# Shaping a minibinder against a DUF739 protein

How does a binder cover an oily patch that has charges along its edges? This site on a bacterial DUF739 domain-containing protein places methionine, proline, valine and phenylalanine beside acidic, basic and amide groups, which are costly to take out of water without a partner. The structures and binding outcomes described here are computed predictions, not measurements.

Target sequence: MIDVAKLKGKIAEKGTSQVKLAKILNITPKTFYDKMKKGVFTNIEIEMLVKELDIKNPMEIFFAD

The 85-residue starting binder, which is the first lead: SPSAAEIARQKRQAKRFKRYLKKALEIAKKAKAAGKPSDLLKFLKAVVSGKSTPENQELYKLAKKYNDEGDEMSISEVEDFVAAN

Structure prediction before any mutation:
């Protein structure tokens, strides 16, 4: 289960946006918003988000069960 | 000696951390299979080498201590993968 609140916090902390991240992931902003609502990203998308947001502890965001 | 309640708490923390390591390992293995660098592998290397956060190092100690508890992976699976990569 993804902790969407913490992910949103990292986005704000880095001064970026869901629209910019959607472009980086090569998906539409709508698709990105839907993934945020469902809390589901592919393994490749998780890798790209961890890199782009410089997430030092990915377990607290992407593996929050 | 720790109480039964404290042992139970440690076992729950160990099981949870092993589950997280299993998910990170799955992602790192897929990145390797795709020939791509993996930030999840970098994270696993930091945990195994003792260079992660103090919280994760305590959880790693618990995961090793209670490695035989539950239905999660063996810690050696993470350690072997890190050593090979």
């Amino acid at each position: 289960m993804i902790d969407v609140a913490k992910l949103k916090g990292k986005i704000a902390e880095k001064g970026t946006s869901q629209v910019k991240l959607a472009k980086i992931l090569n998906i539409t902003p709508k698709t990105f918003y839907d993934k945020m609502k469902k809390g589901v990203f592919t393994n490749i998308e998780i890798e790209m988000l961890v890199k782009e947001l410089d997430i030092k502890n990915p377990m607290e965001i992407f593996f929050a069960d | 000696s720790p109480s039964a309640a404290e042992i139970a708490r440690q076992k729950r923390q160990a099981k949870r951390f092993k589950r997280y390591l299993k998910k990170a390992l799955e992602i790192a293995k897929k990145a390797k299979a795709a020939g791509k660098p993996s930030d999840l592998l970098k994270f696993l290397k930091a945990v195994v080498s003792g260079k992660s956060t103090p919280e994760n190092q305590e959880l790693y100690k618990l995961a090793k201590k209670y490695n035989d508890e539950g239905d999660e992976m063996s810690i050696s699976e993470v350690e072997d993968f890190v050593a090979a990569n």

Each design makes one or more swaps in the binder and is compared with the current lead.

## Helix 1 and the turn into helix 2

Binder Leu21 has no steady target contact, while Ser38 hydrogen-bonds to target Glu47. Is L21K with S38D a gain, a loss or neutral? A predicted loss, with no reliable binding pose. Aspartate may repel Glu47, but the two swaps cannot be judged separately.

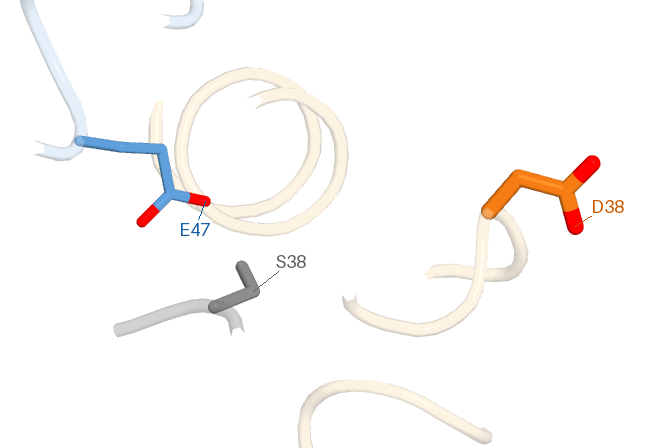
S38D overlaid on the lead's pose near target Glu47, with the old side chain gray, the new one orange and target residues blue. These views use one predicted model apiece and draw its polar contacts as dashes; only those that persist from model to model count as bonds in the text.

Binder Ala31 only grazes target Glu47. What happens with A31M? Predicted binding stays put. Methionine rests against Glu47, apparently to little benefit, and the swap is not kept.

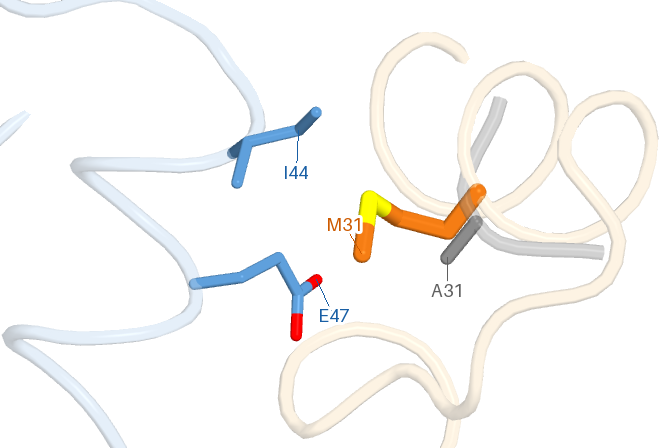
A31M beside target Ile44 and Glu47.

Binder Leu40 meets target Glu47, Val50, Pro58 and Phe63, and binder Phe43 covers target Pro58 and Met59. Does binding get worse or better with L40F plus F43L? Worse, the prediction suggests. No dependable pose emerges, perhaps because trading the two shapes spoils the fit.

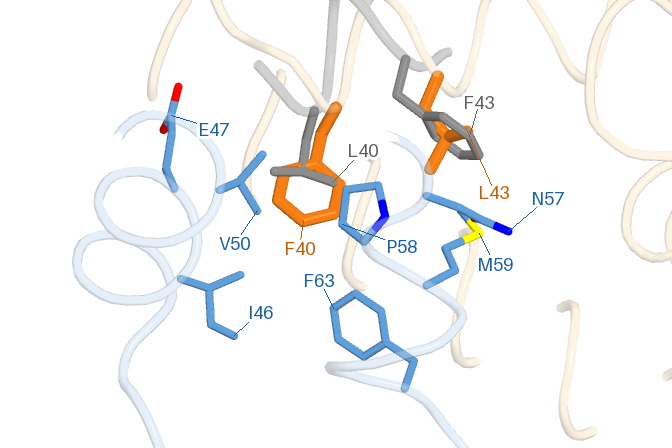
L40F and F43L among target Glu47, Val50, Pro58, Met59 and Phe63.

Binder Ile27 lies against target Asn43, Ile46, Glu47 and Phe63. Is I27Q affinity-enhancing, affinity-reducing or neutral? Affinity-reducing, as modelled, and the placement becomes uncertain. A polar amide probably suits target Ile46 and Phe63 poorly.

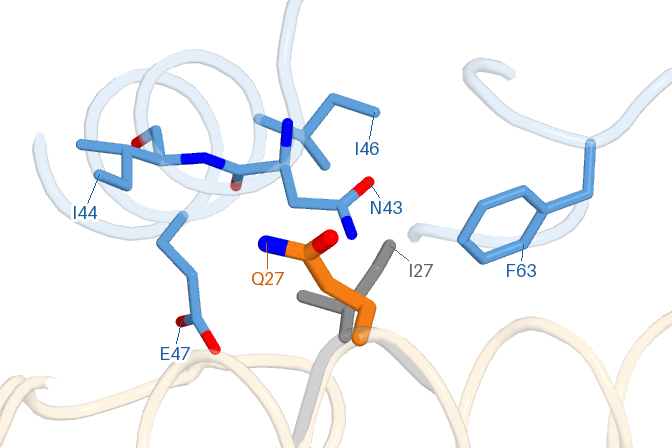
I27Q overlaid on the lead's pose near target Asn43, Ile46, Glu47 and Phe63.

Does L40F alone, replacing the leucine beside target Val50, Pro58 and Phe63, enhance binding? No, it reduces predicted binding and leaves no trustworthy pose. The ring is likely too bulky for this space.

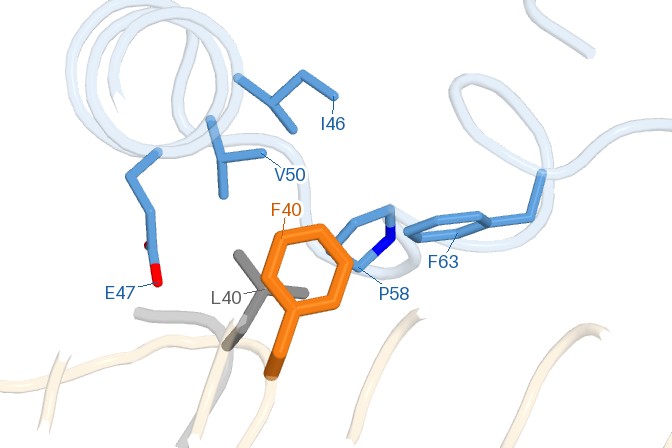
L40F among target Ile46, Glu47, Val50, Pro58 and Phe63.

Binder Lys23 leans on target Phe63, and binder Ser38 bonds to target Glu47. Is binding worse or better with K23S and S38D? Worse, by prediction, with no settled pose. Lost packing, charge repulsion or both could be responsible.

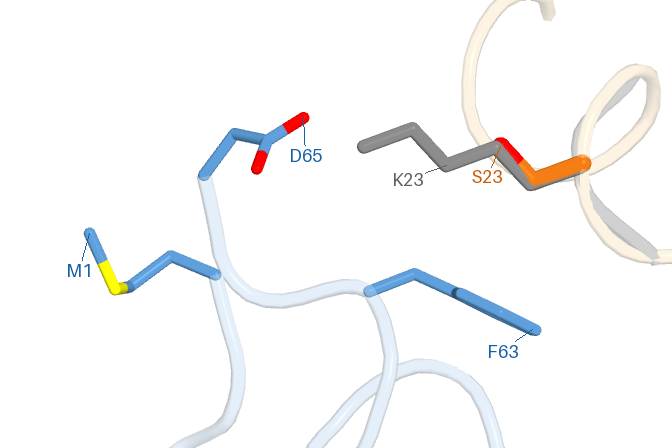
K23S overlaid on the lead's pose near target Met1, Phe63 and Asp65.

Binder Glu26 just brushes target Asn43. Is E26Y a gain, a loss or neutral? A computed loss. The binder cannot be placed reliably, which so faint a contact does not explain.

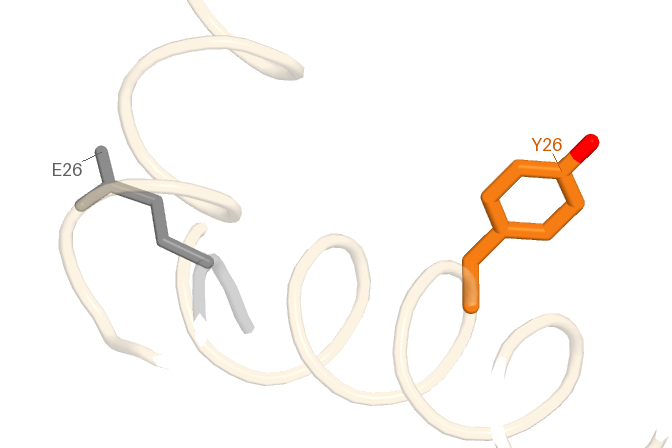
E26Y overlaid on the lead's pose, with no target residue close enough to draw.

## Around target Glu47 and Val50

Binder Asp39 touches target Val50 and Lys51, and its backbone hydrogen-bonds to target Glu47, placing the two acids close together. What happens with D39A? Predicted binding increases. Alanine keeps the backbone bond and the Val50 contact, and probably helps by removing the repulsion. This design becomes the current lead.

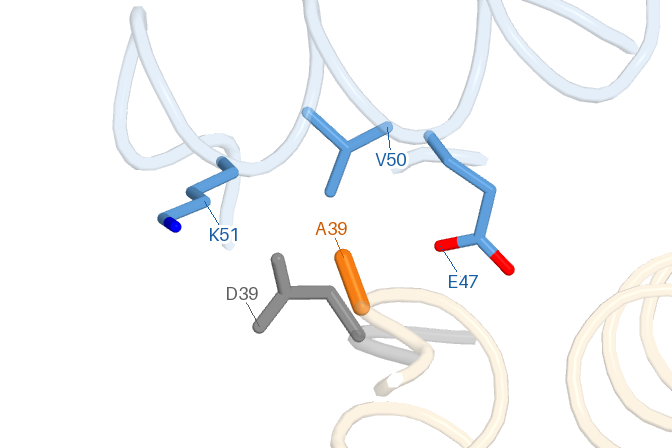
D39A beside target Glu47, Val50 and Lys51.

Binder Ala39 and Leu40 now both bond to target Glu47 through their backbones, the first also touching target Val50 and the second target Pro58 and Phe63. Does A39K with L40Y make binding worse or better? Much worse, in the prediction, with no credible pose. Tyrosine may crowd the site and lysine may repel target Lys51, but neither swap is tested alone.

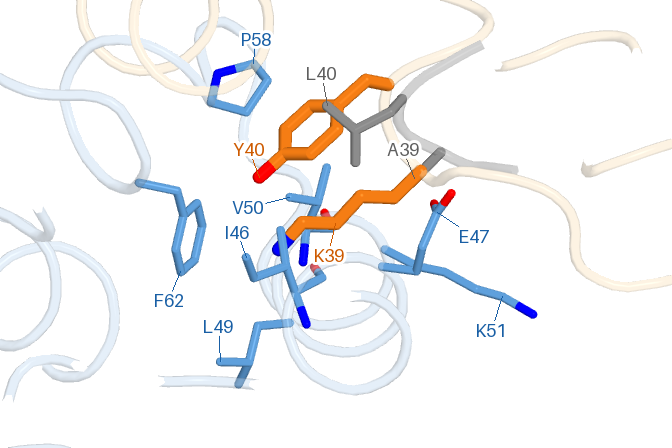
A39K and L40Y overlaid on the lead's pose near target Glu47, Val50, Lys51 and Pro58.

Binder Ala28 skims target Glu47, while binder Ala39 meets both that glutamate and target Val50. How should A28Y with A39H be categorised? As strongly reducing predicted affinity. The pose is unresolved, and either ring might obstruct the approach to Glu47.

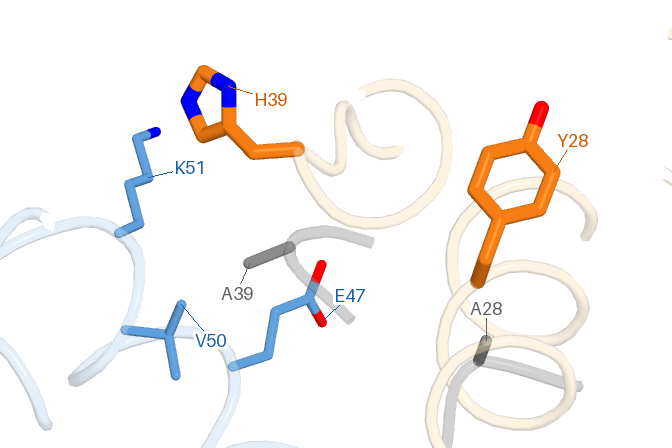
A28Y and A39H near target Glu47, Val50 and Lys51.

## Along the target's loop residues

Binder Ala24 lightly contacts target Phe63. Does A24G enhance binding? No, predicted binding is essentially unaltered. Glycine grazes target Met59 and Phe63, and binder Tyr20 loses a hydrogen bond to the backbone of target Asp65. The methyl group seems to matter little, and the lead keeps alanine.

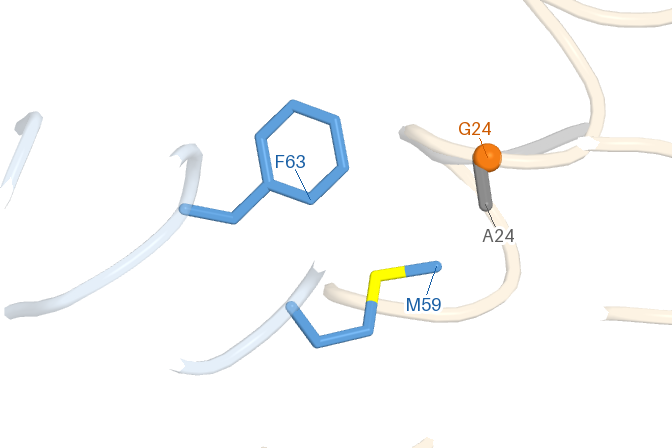
A24G beside target Met59 and Phe63.

Binder Ser38 and Asn56 hydrogen-bond to target Glu47 and Asn57, respectively. Is binding worse or better with S38D and N56F? Far worse, as computed, without a reliable pose. Neither new side chain normally donates a hydrogen bond, so both links may fail.

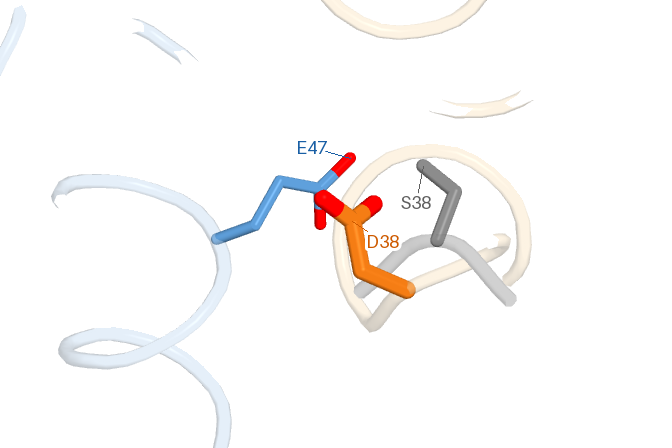
S38D overlaid on the lead's pose beside target Glu47.

Binder Leu21 now brushes target Met59. Is L21Y a gain, a loss or neutral? A large predicted loss, with no clear placement. The slight contact does not account for this, though tyrosine might disturb the binder's own packing.

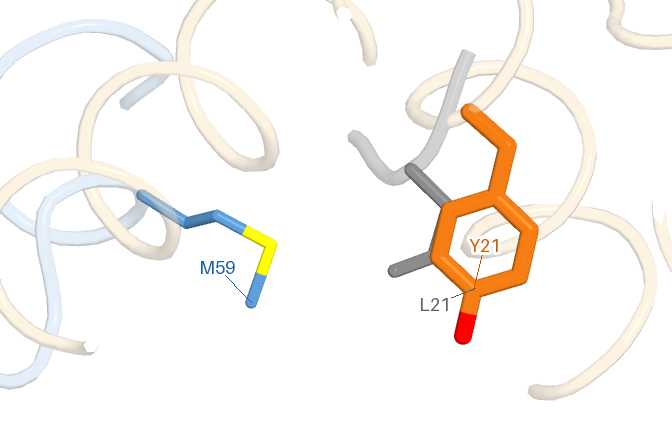
L21Y overlaid on the lead's pose near target Met59.

Binder Phe17 rests on target Met59. What happens if F17I is introduced? Modelled binding stays about level. Isoleucine makes no steady contact, while binder Tyr20 picks up target Ala64. The ring appears dispensable, but the swap is not carried forward.

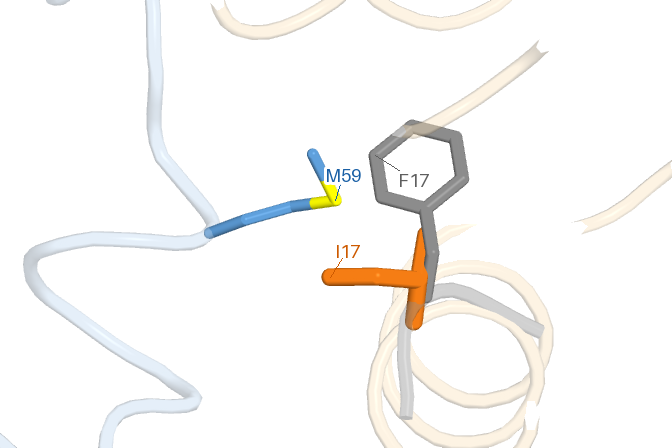
F17I beside target Met59.

## Helix 1 opposite target Asn43

Binder Lys30 and Ala31 only just reach target Asn43 and Glu47, respectively. Does binding get worse or better with K30E plus A31M? Much better, by prediction. Glu30 hydrogen-bonds to target Asn43 and touches target Ile44, Met31 lies against target Glu47, and binder Lys23 gains a bond to target Asn43. Since A31M alone is neutral in the starting binder, the benefit probably comes from K30E or the combination. Both swaps join D39A in the current lead.

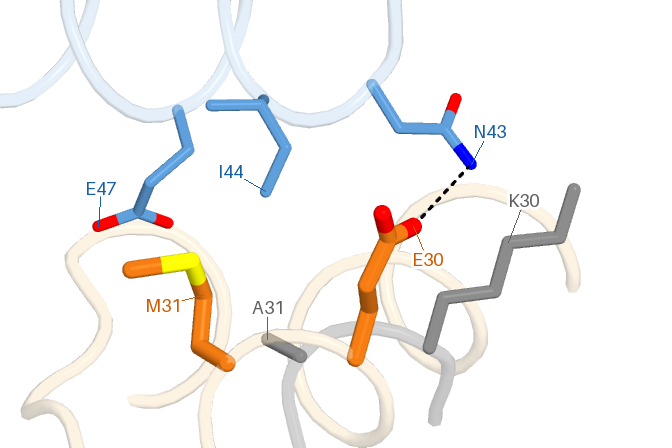
K30E and A31M near target Asn43, Ile44 and Glu47.

Binder Lys23 now bonds to target Asn43 and leans on target Phe63. Is K23P affinity-enhancing, affinity-reducing or neutral? Affinity-enhancing, as modelled, so it is kept. Proline retains the Phe63 contact, binder Glu30 shifts its packing from target Ile44 to Asn43, and binder Phe43 and Thr53 reach target Asn57. Binder Tyr20 loses its bond to the Phe63 backbone. Proline often bends a helix, and here that may seat the binder more favorably.

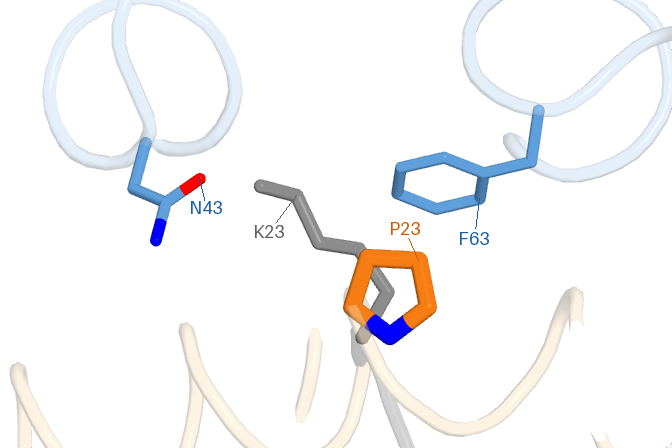
K23P beside target Asn43 and Phe63.

## Around target Pro58, Met59 and Phe63

Binder Phe43 spans target Asn57, Pro58 and Met59. Does F43M enhance binding? No, it sharply reduces predicted binding. Methionine holds only Pro58, binder Leu40 loses target Phe63, and binder Thr53 loses target Asn57. The broad ring seems to brace this region in a way a flexible chain cannot.

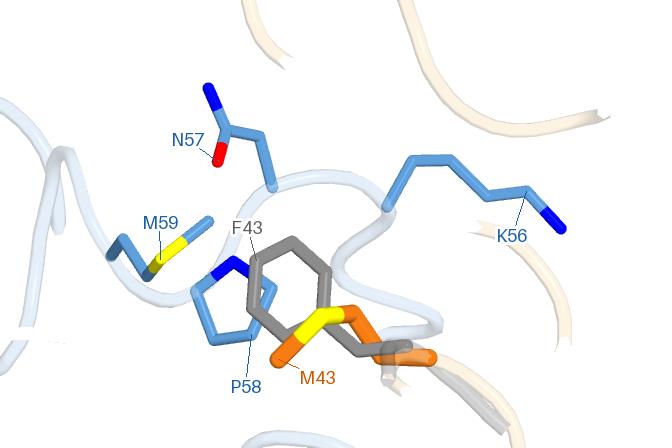
F43M near target Lys56, Asn57, Pro58 and Met59.

Binder Tyr20 touches target Met59, Phe63 and Asp65, and hydrogen-bonds to the Asp65 backbone. Is binding worse or better with Y20Q? Better, in the prediction. Glutamine still touches Met59 and Asp65 but bonds to the Phe63 backbone, and binder Leu21 settles against Met59. A slimmer polar side chain may let the helix sit closer. The swap enters the current lead.

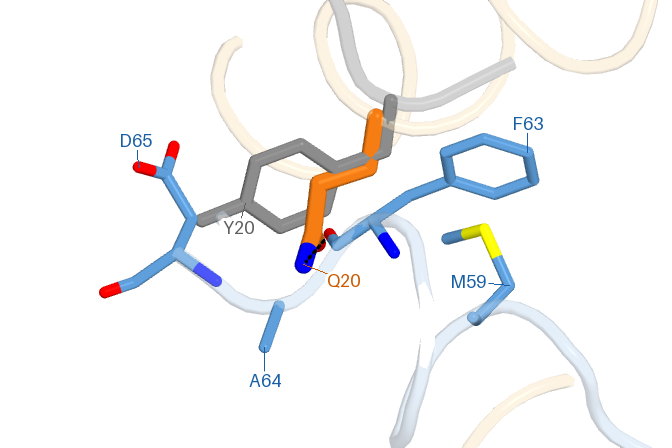
Y20Q among target Met59, Phe63, Ala64 and Asp65.

Binder Ile27 sits against target Asn43, Ile46 and Phe63. Is I27L a gain, a loss or neutral? A predicted loss. Leucine keeps the first two partners but trades Phe63 for target Glu47. Binder Ala39 and Leu40 lose target Lys51 and Val50, respectively, although binder Lys42 also moves away from the like charge of target Lys56. Isoleucine's branching probably matters as well as its oiliness.

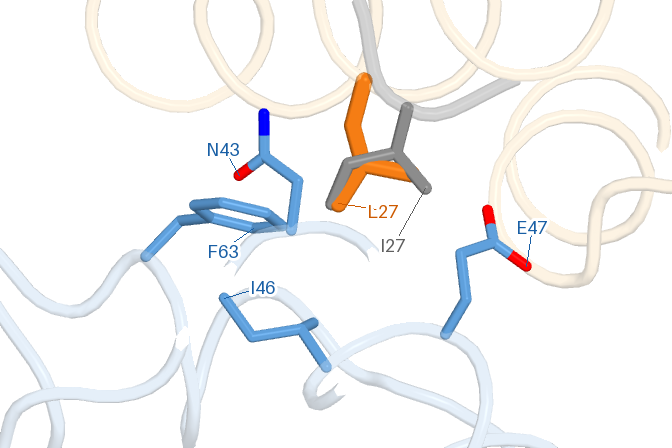
I27L among target Asn43, Ile46, Glu47 and Phe63.

## The whole interface

Which design ranks highest? The one carrying Y20Q, K23P, K30E, A31M and D39A, which is predicted to bind far better than the start.

Its sequence: SPSAAEIARQKRQAKRFKRQLKPALEIAKEMKAAGKPSALLKFLKAVVSGKSTPENQELYKLAKKYNDEGDEMSISEVEDFVAAN

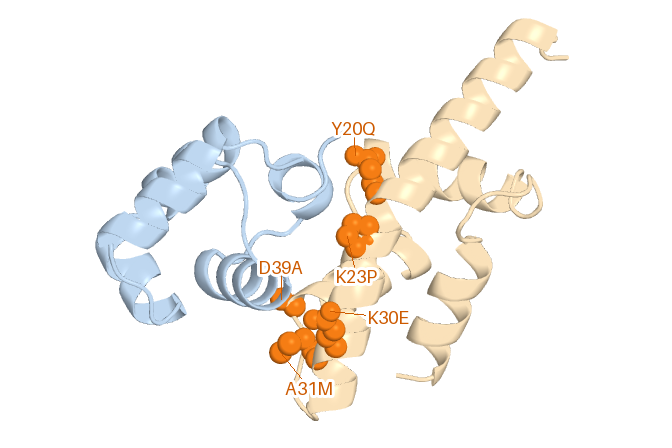
The final complex, with the target pale blue, the binder pale orange and side chains that differ from the start as orange spheres.

What does this target want from a binder? The predictions favor a closely fitted hydrophobic core: binder Ile27 against target Ile46 and Phe63, binder Leu40 among target Val50, Pro58 and Phe63, and binder Phe43 across target Asn57 to Met59. Even conservative replacements fare worse at these positions, whereas binder positions 17 and 24 tolerate the smaller residues tried.

Around that core, they favor binder Ser38 and a small, uncharged Ala39 facing target Glu47, which accepts hydrogen bonds from the serine and the backbone of helix 2. On helix 1, they favor Gln20 and Pro23 beside target Phe63, and the pair Glu30 and Met31 toward target Asn43, Ile44 and Glu47.

They disfavor an acid at binder position 39, an aromatic ring at 40, and tyrosine at 21 or 26. Aspartate at 38, bulky residues at 28 or 39, and removal of binder Asn56 also look unfavorable, although that evidence comes only from paired swaps.